User: What is the target, and where does the binder sit?

Model: The target is a DUF1488 domain-containing protein from an unclassified Variovorax, and the sequence may be just one domain of it. A helical minibinder of 65 residues is modelled against strands near the target's N-terminus, with adjoining loops and a bit of helix. All structures and binding outcomes here are computed, and none comes from an experiment.

User: Here is the target sequence: MTSDAIYCFDRASVLFSIYPDGLTGRRVIAEISEDALRDLFGATGGGDSLVQACREHFGVIEQTALHHHRRDPTRPVALVTDDFSVSAVVSEA

And the starting binder, our first baseline: MIIDRIRELIKDASPEIREEALRYAEELLRFFGIDPYGEASDPYSRRVVRMVERNAIAFVREKQQ

Folding the sequences together gives this model.
């Protein structure tokens, strides 16, 4: 696992990397909104808390981002609360 | 240098806030694989640099309130 995460004030989101073709392949930068991190993943504060929530829940966040990228590789991956429907949460289990 | 442009954009902020904003800008640039002490010649890099510039301005405004 080599994912770095960084809060971006301008985008109100945590940025992170996914590797659709494996770690030797291309890097795709994705983002998850601070609202999604607060609503679903327990973030309770500013940027450090948001990054920590992203890292602690990276499994489901990464898989959701990969799913979006693979369905439409031409669009940026920008995850919001609605991207983690009841279906997606049940699949994680 | 990319970082010099950003320093100019936030020159009116207090020294402590400027220093923090520049460190944050460097982290963002490096996250995107852009050397803060280099140039942004391709369209993707220029777009990222503009976002980092906006981020620095917003950060300074937040801290000075």
């Amino acid at each position: 696992m080599t994912s770095d995460a960084i809060y971006c004030f301008d985008r109100a989101s945590v940025l992170f990397s996914i590797y659709p073709d494996g770690l030797t392949g291309r890097r795709v930068i994705a983002e998850i909104s601070e609202d999604a991190l607060r609503d679903l993943f327990g973030a309770t504060g500013g940027g450090d808390s948001l990054v920590q929530a992203c890292r602690e829940h990276f499994g489901v966040i990464e898989q959701t981002a990969l799913h979006h990228h693979r369905r439409d590789p031409t669009r940026p991956v920008a995850l919001v609360t609605d991207d983690f429907s009841v279906s997606a949460v049940v699949s994680e289990a | 240098m990319i970082i010099d442009r950003i320093r100019e954009l936030i020159k009116d902020a207090s020294p402590e806030i400027r220093e923090e904003a520049l460190r944050y800008a460097e982290e963002l640039l490096r996250f995107f694989g852009i050397d803060p002490y280099g140039e942004a010649s391709d369209p993707y890099s220029r777009r990222v640099v503009r976002m980092v510039e906006r981020n620095a301005i917003a950060f300074v405004r937040e801290k000075q309130q």

Each trial mutates the baseline and is compared with it. What do L28M and F31L, in binder helix 2, do together?

Model: They bring a large predicted loss. Met28 keeps Leu28's contact with target Ile6 and adds Cys8. Phe31 lies against target Asp4, Ile6, Leu15, Phe16 and Ile29, whereas the smaller Leu31 no longer reaches Ile6 or Phe16. An underfilled hydrophobic patch is a plausible cause, but this trial cannot separate the mutations.

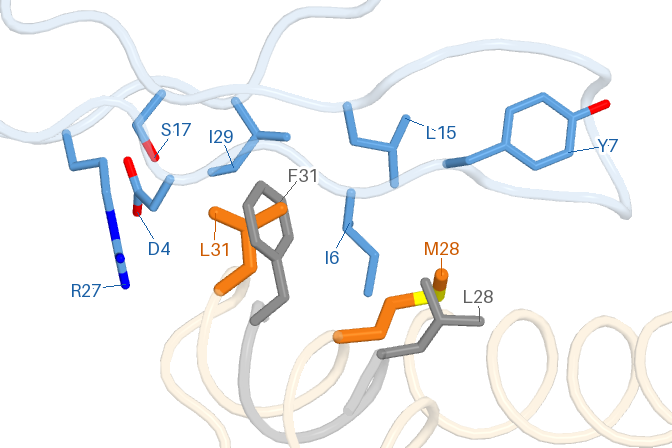
L28M and F31L near target Ile6, Leu15 and Ile29, with old side chains in gray, new ones in orange and target residues in blue. Each close-up shows one of several predicted models, with close polar atoms joined by dashes; the text counts only contacts that most of the models share.

User: What about Y24N in helix 2 with E62Q in helix 3?

Model: That variant is predicted to bind worse. Binder Tyr24 rests against target Tyr7 and Phe9 and hydrogen-bonds to their backbone, while the short Asn24 makes no lasting contact. Gln62 touches Phe9 as Glu62 does, so suspicion falls on the missing tyrosine.

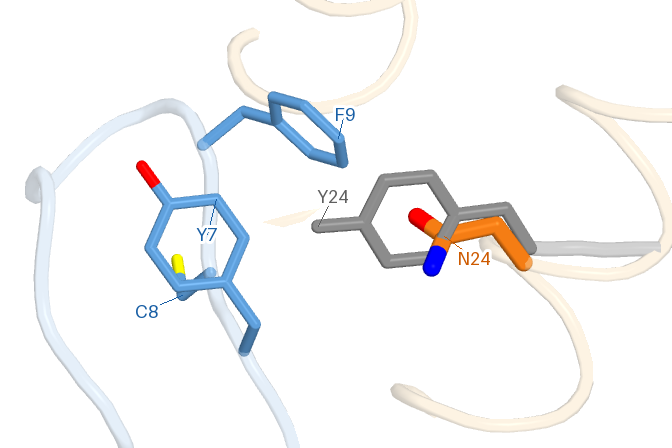
Y24N beside target Tyr7, Cys8 and Phe9.

User: And R54W with N55Q, both in helix 3?

Model: The pair is predicted to destabilize the complex severely. In the baseline, binder Arg54 forms a salt bridge with target Asp10, and Asn55 hydrogen-bonds to the backbone of Phe9 and Asp10. Tryptophan drops the charge and glutamine moves the amide outward. The variant cannot be placed reliably, so its contacts are unknown.

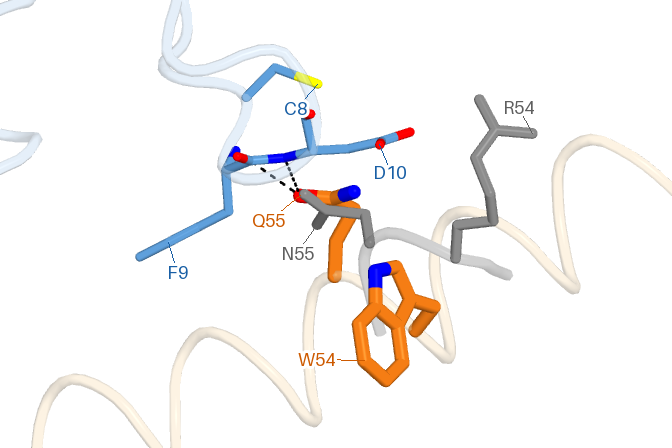
R54W and N55Q near target Cys8, Phe9 and Asp10.

User: What happens with M51I and N55L, also in helix 3?

Model: Much weaker binding is predicted, again without a dependable pose. Binder Met51 originally touches target Cys8 and Asp10, and isoleucine has less reach. Leucine is about the size of asparagine, but its side chain cannot hydrogen-bond to the target backbone. Either change could be responsible.

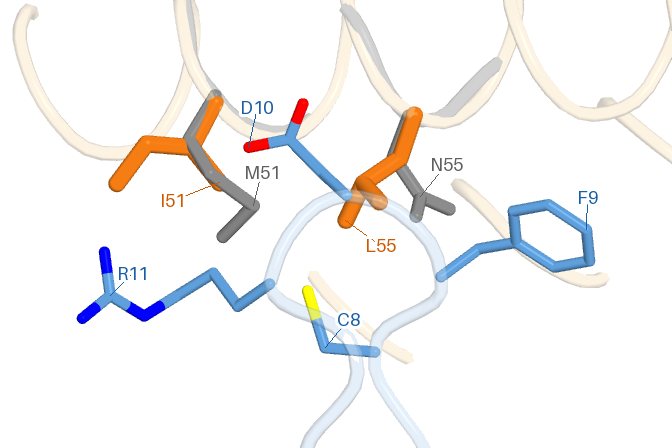
M51I and N55L laid onto the baseline pose, near target Cys8, Phe9 and Asp10.

User: How do R54I and E62I fare?

Model: Predicted binding is essentially unchanged, and the baseline stays. Ile54 gives up the salt bridge and only grazes target Asp10, while Ile62 keeps the contact with Phe9. The salt bridge may be dispensable, or hydrophobic contact elsewhere may offset its loss, since binder Phe59 now meets Phe9 too.

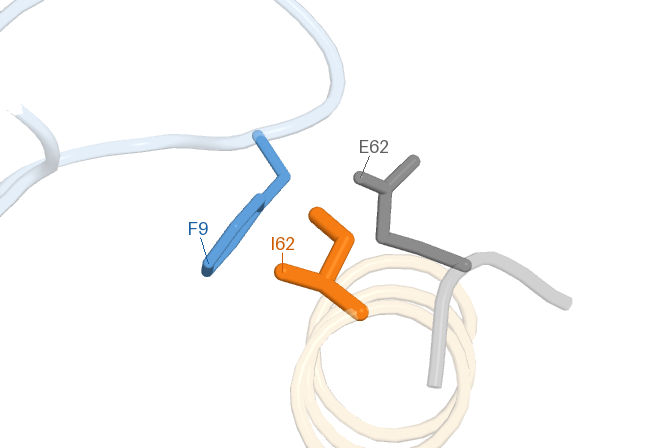
E62I beside target Phe9.

User: What about A58P with E62D, along helix 3?

Model: This is a predicted gain, and both mutations enter the baseline. Pro58 and Asp62 touch target Phe9, just as their predecessors do. Binder Phe59 gains contact with Phe9 and Tyr24 with Ile6, while Tyr24 loses its bond to the Phe9 backbone and Met51 leaves Cys8. The same shifts appear in the previous, neutral trial, so they don't explain the gain.

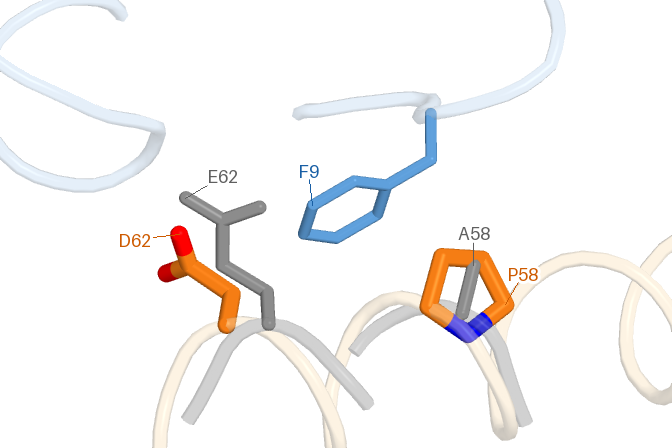
A58P and E62D around target Phe9, with the old binder laid onto the new pose.

User: What do N55F and F59Y do to that baseline?

Model: They are predicted to destabilize the complex greatly, leaving its arrangement uncertain. Binder Asn55 now hydrogen-bonds to target Asp10 itself as well as to the backbone there, which a phenyl ring cannot do. Tyr59 also adds a hydroxyl to the ring that meets Phe9.

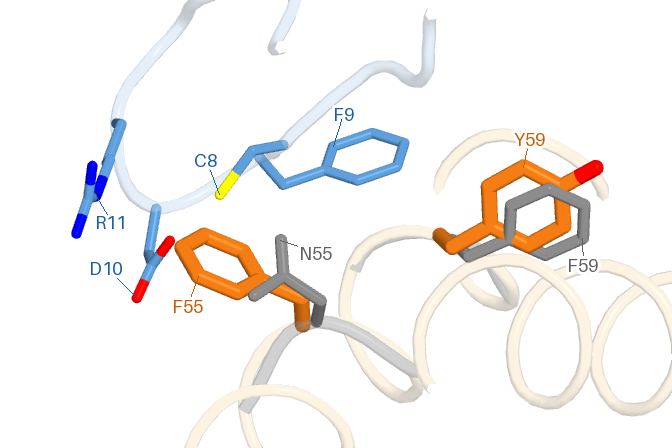
N55F and F59Y laid onto the baseline pose, near target Phe9, Asp10 and Arg11.

User: And L28M alone?

Model: It is predicted to bind more tightly and is carried forward. Leu28 contacts only target Ile6, whereas the longer, flexible methionine also reaches Cys8, probably covering more nonpolar surface. This points to F31L as the trouble in the first trial, although the baseline has changed since.

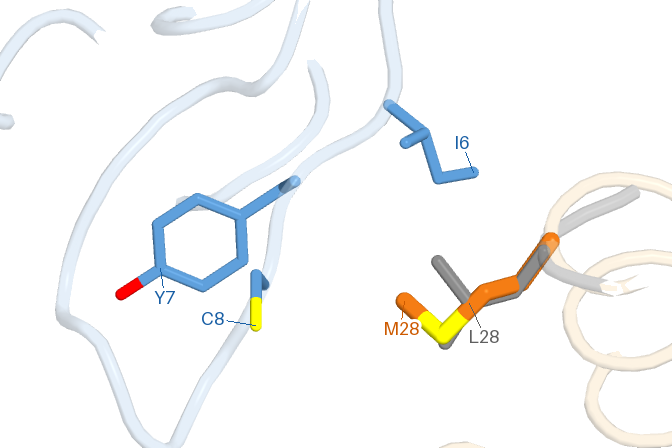
L28M beside target Ile6, Tyr7 and Cys8.

User: How about F31Y with K63V, which is in helix 3?

Model: A large loss is predicted, with no trustworthy pose. Binder Lys63 has no persistent target contact, while Phe31 sits among target Ile6, Leu15, Phe16 and Ile29. A hydroxyl may be hard to accommodate there, though valine could also weaken the helix.

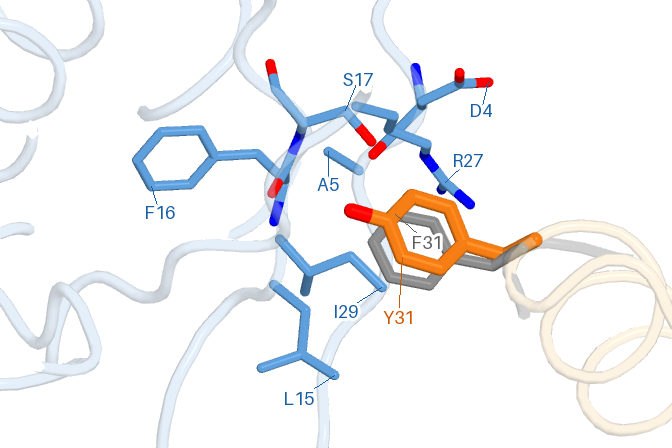
F31Y laid onto the baseline pose, near target Leu15, Phe16 and Ile29.

User: What does F59M do?

Model: That binder is predicted to bind far more weakly. Met59 still touches target Phe9, and binder Asn55 even gains contact with Asp10, so the contacts don't account for it. Perhaps a flat, rigid ring suits Phe9 better than a flexible chain does.

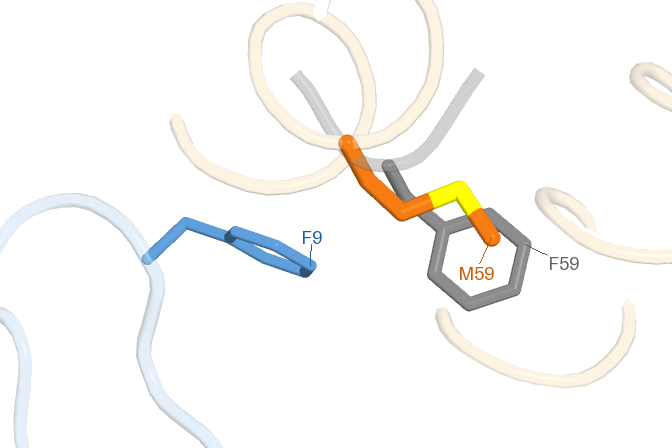
F59M beside target Phe9.

User: And F32I in helix 2, together with M51L?

Model: The prediction is much worse binding. Binder Phe32 covers target Leu15 and Ile29, but Ile32 loses Leu15 and only brushes Arg27 and Ile29. Leu51 meets Asp10 more fully than Met51 does, while Asn55 loses a hydrogen bond to that residue. Poorer hydrophobic cover and disturbed hydrogen bonding could both contribute.

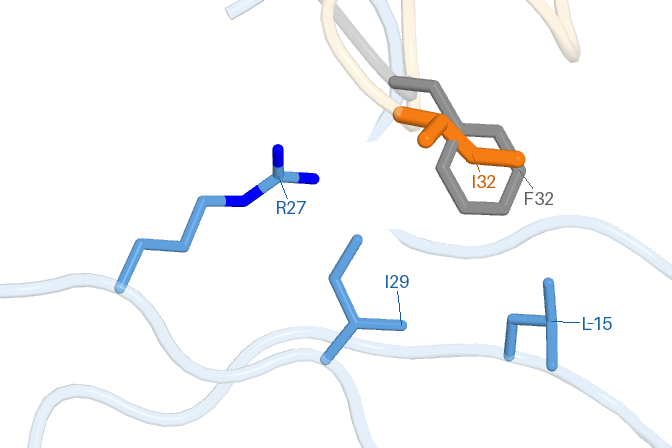
F32I near target Leu15, Arg27 and Ile29.

User: What if F31L is combined with N55L?

Model: Together they give a steep predicted loss, and no convincing placement emerges. The binder gives up both the ring beside target Leu15 and Phe16 and the amide that bonds to Phe9 and Asp10. Each mutation has appeared in another losing pair, but neither is isolated.

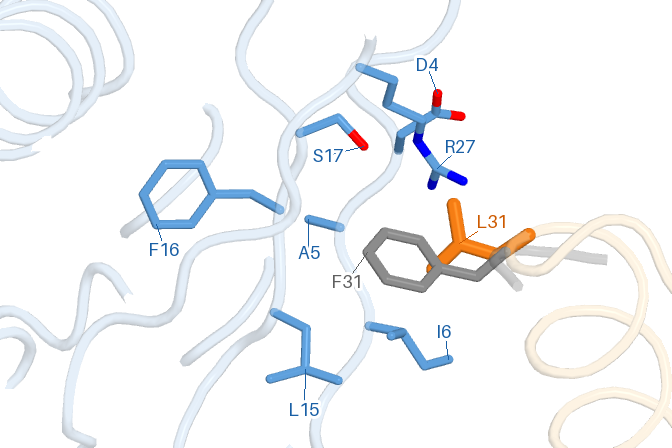
F31L laid onto the baseline pose, near target Ile6, Leu15 and Phe16.

User: What about Y24F, which removes just a hydroxyl?

Model: It is predicted to destabilize the complex substantially. Phe24 keeps the contacts with target Ile6 and Phe9 but loses the hydrogen bond to the Tyr7 backbone. Binder Asn55 also loses a bond to Asp10, and a new salt bridge from binder Lys63 to target Asp48 does not compensate. The hydroxyl seems to help hold the binder in position.

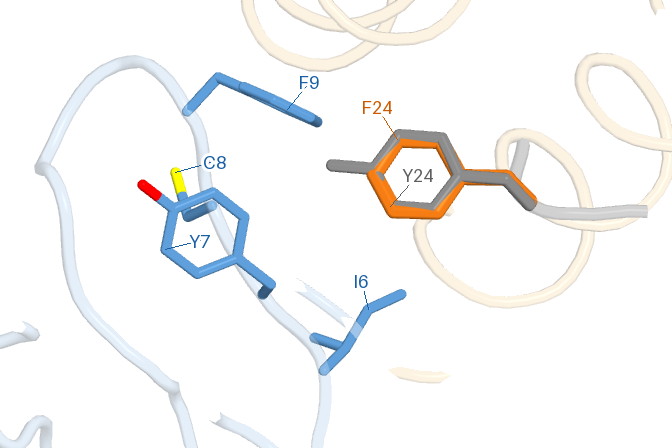
Y24F beside target Ile6, Tyr7 and Phe9.

User: How do F31V and F32M do together?

Model: Far weaker binding is expected, and the pose is unresolved. The baseline's adjacent rings both cover target Leu15 and Ile29. Valine is much smaller and methionine lacks a flat face, so they probably fill that patch poorly.

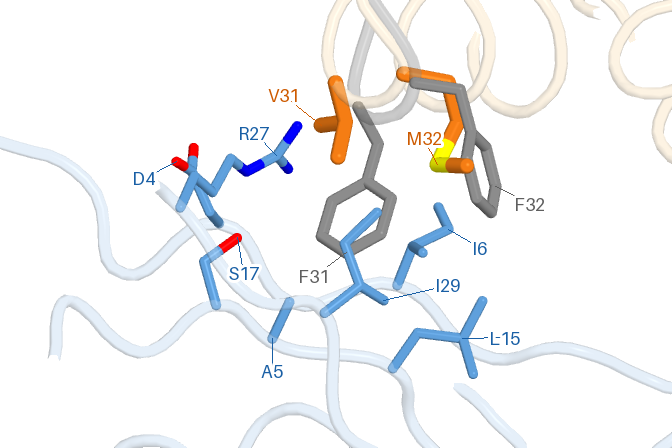
F31V and F32M laid onto the baseline pose, near target Ile6, Leu15 and Ile29.

User: And Y24Q?

Model: This is a large predicted loss. Gln24 only skims target Ile6 and Tyr7, without tyrosine's backbone bond. Binder Asn55 also loses its bonds to Asp10, and Phe59 leaves Phe9. Taken with Y24F, this suggests that neither a ring nor a polar tip is enough by itself.

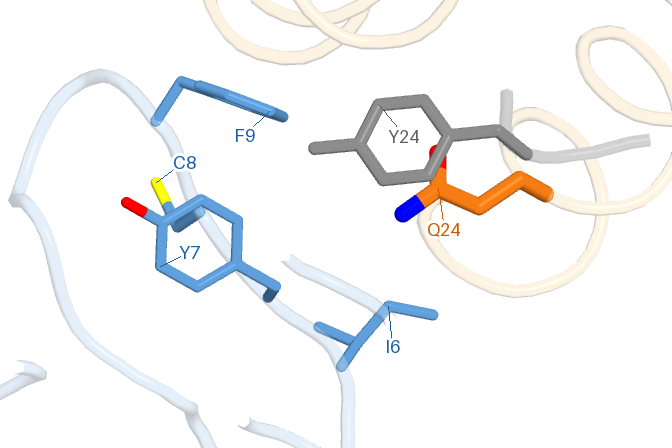
Y24Q near target Ile6, Tyr7 and Phe9.

User: What does N55F do on its own?

Model: It is predicted to bind much worse, with no credible pose. Losing the hydrogen bonds to target Phe9 and Asp10 is a likely cause, perhaps compounded by bulk. Glutamine and leucine also appear in variants that lose the pose, suggesting that this spot needs a side chain both short and polar.

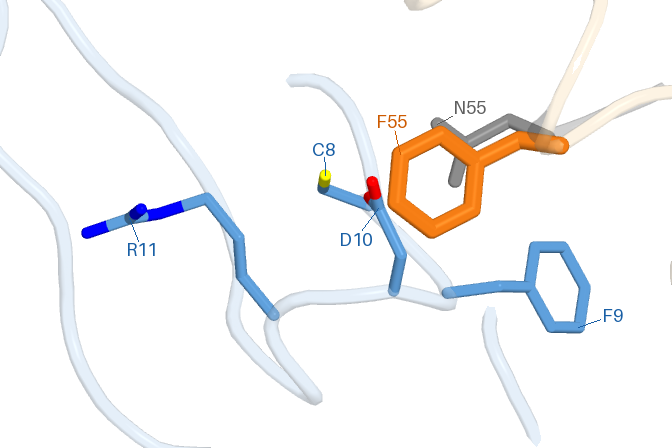
N55F laid onto the baseline pose, near target Phe9, Asp10 and Arg11.

User: And F59Y on its own?

Model: Binding is predicted to be weaker, though the drop is smaller than with F59M. Tyr59 keeps the contact with target Phe9, but binder Asn55 loses a hydrogen bond to Asp10. The ring may preserve much of the fit while the hydroxyl nudges its surroundings.

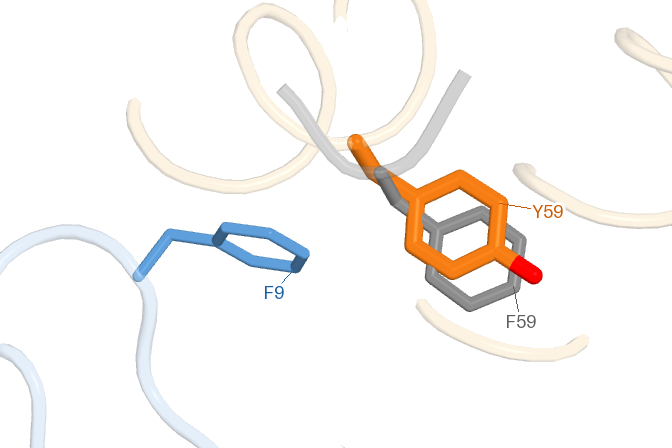
F59Y beside target Phe9.

User: What about P58A with Q64E, near the binder's C-terminus?

Model: They are predicted to stabilize the complex, and both join the baseline. Ala58 touches target Phe9 as Pro58 does, and neither Gln64 nor Glu64 makes steady target contact, so the contacts offer no explanation. Alanine restores a backbone hydrogen-bond donor and may steady helix 3, but the added charge could also matter.

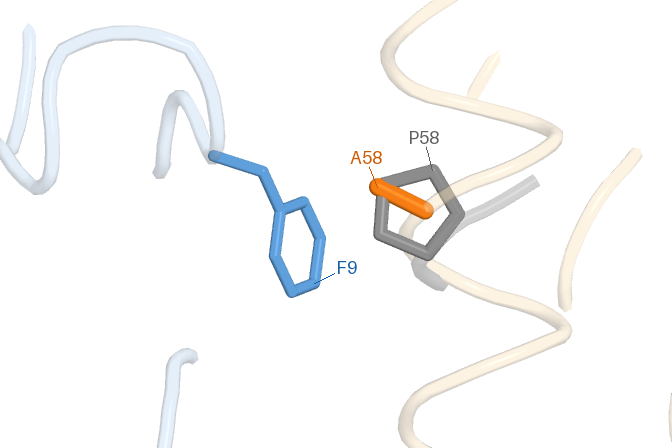
P58A beside target Phe9.

User: Which design is best overall?

Model: That last one, which is predicted to bind far better than the start and has a confidently modelled interface. It carries L28M, E62D and Q64E, with position 58 back to alanine.

Its sequence is: MIIDRIRELIKDASPEIREEALRYAEEMLRFFGIDPYGEASDPYSRRVVRMVERNAIAFVRDKEQ

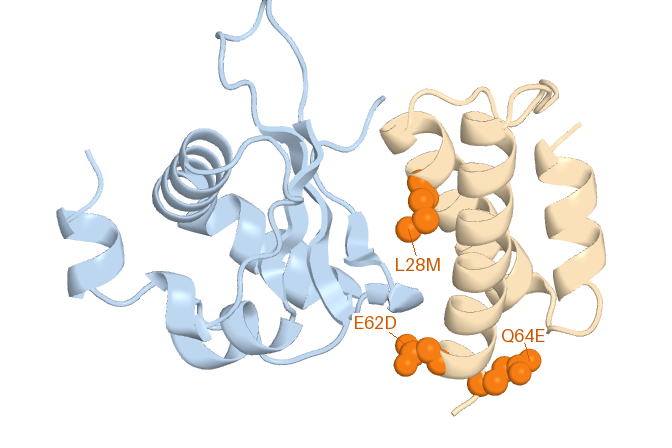
The final complex, with the target in pale blue, the binder in pale orange and side chains that differ from the start as orange spheres.

User: What does this target want from a binder?

Model: The predictions favor hydrophobic cover combined with hydrogen bonds to the target backbone. In binder helix 2, they favor Phe31 and Phe32 over target Leu15 and Ile29, although those positions are only mutated in pairs. Met28 spans Ile6 and Cys8, and Tyr24 supplies both a ring against Ile6 and Phe9 and a bond to the Tyr7 backbone.

In helix 3, they favor the short amide of Asn55 against target Phe9 and Asp10, with Ala58, Phe59 and Asp62 around the Phe9 ring. Position 62 and the Arg54 salt bridge look more tolerant of change. The predictions argue against shrinking the rings at 31 and 32, adding a hydroxyl at 59 and possibly 31, losing the ring at 59, or replacing Tyr24 or Asn55.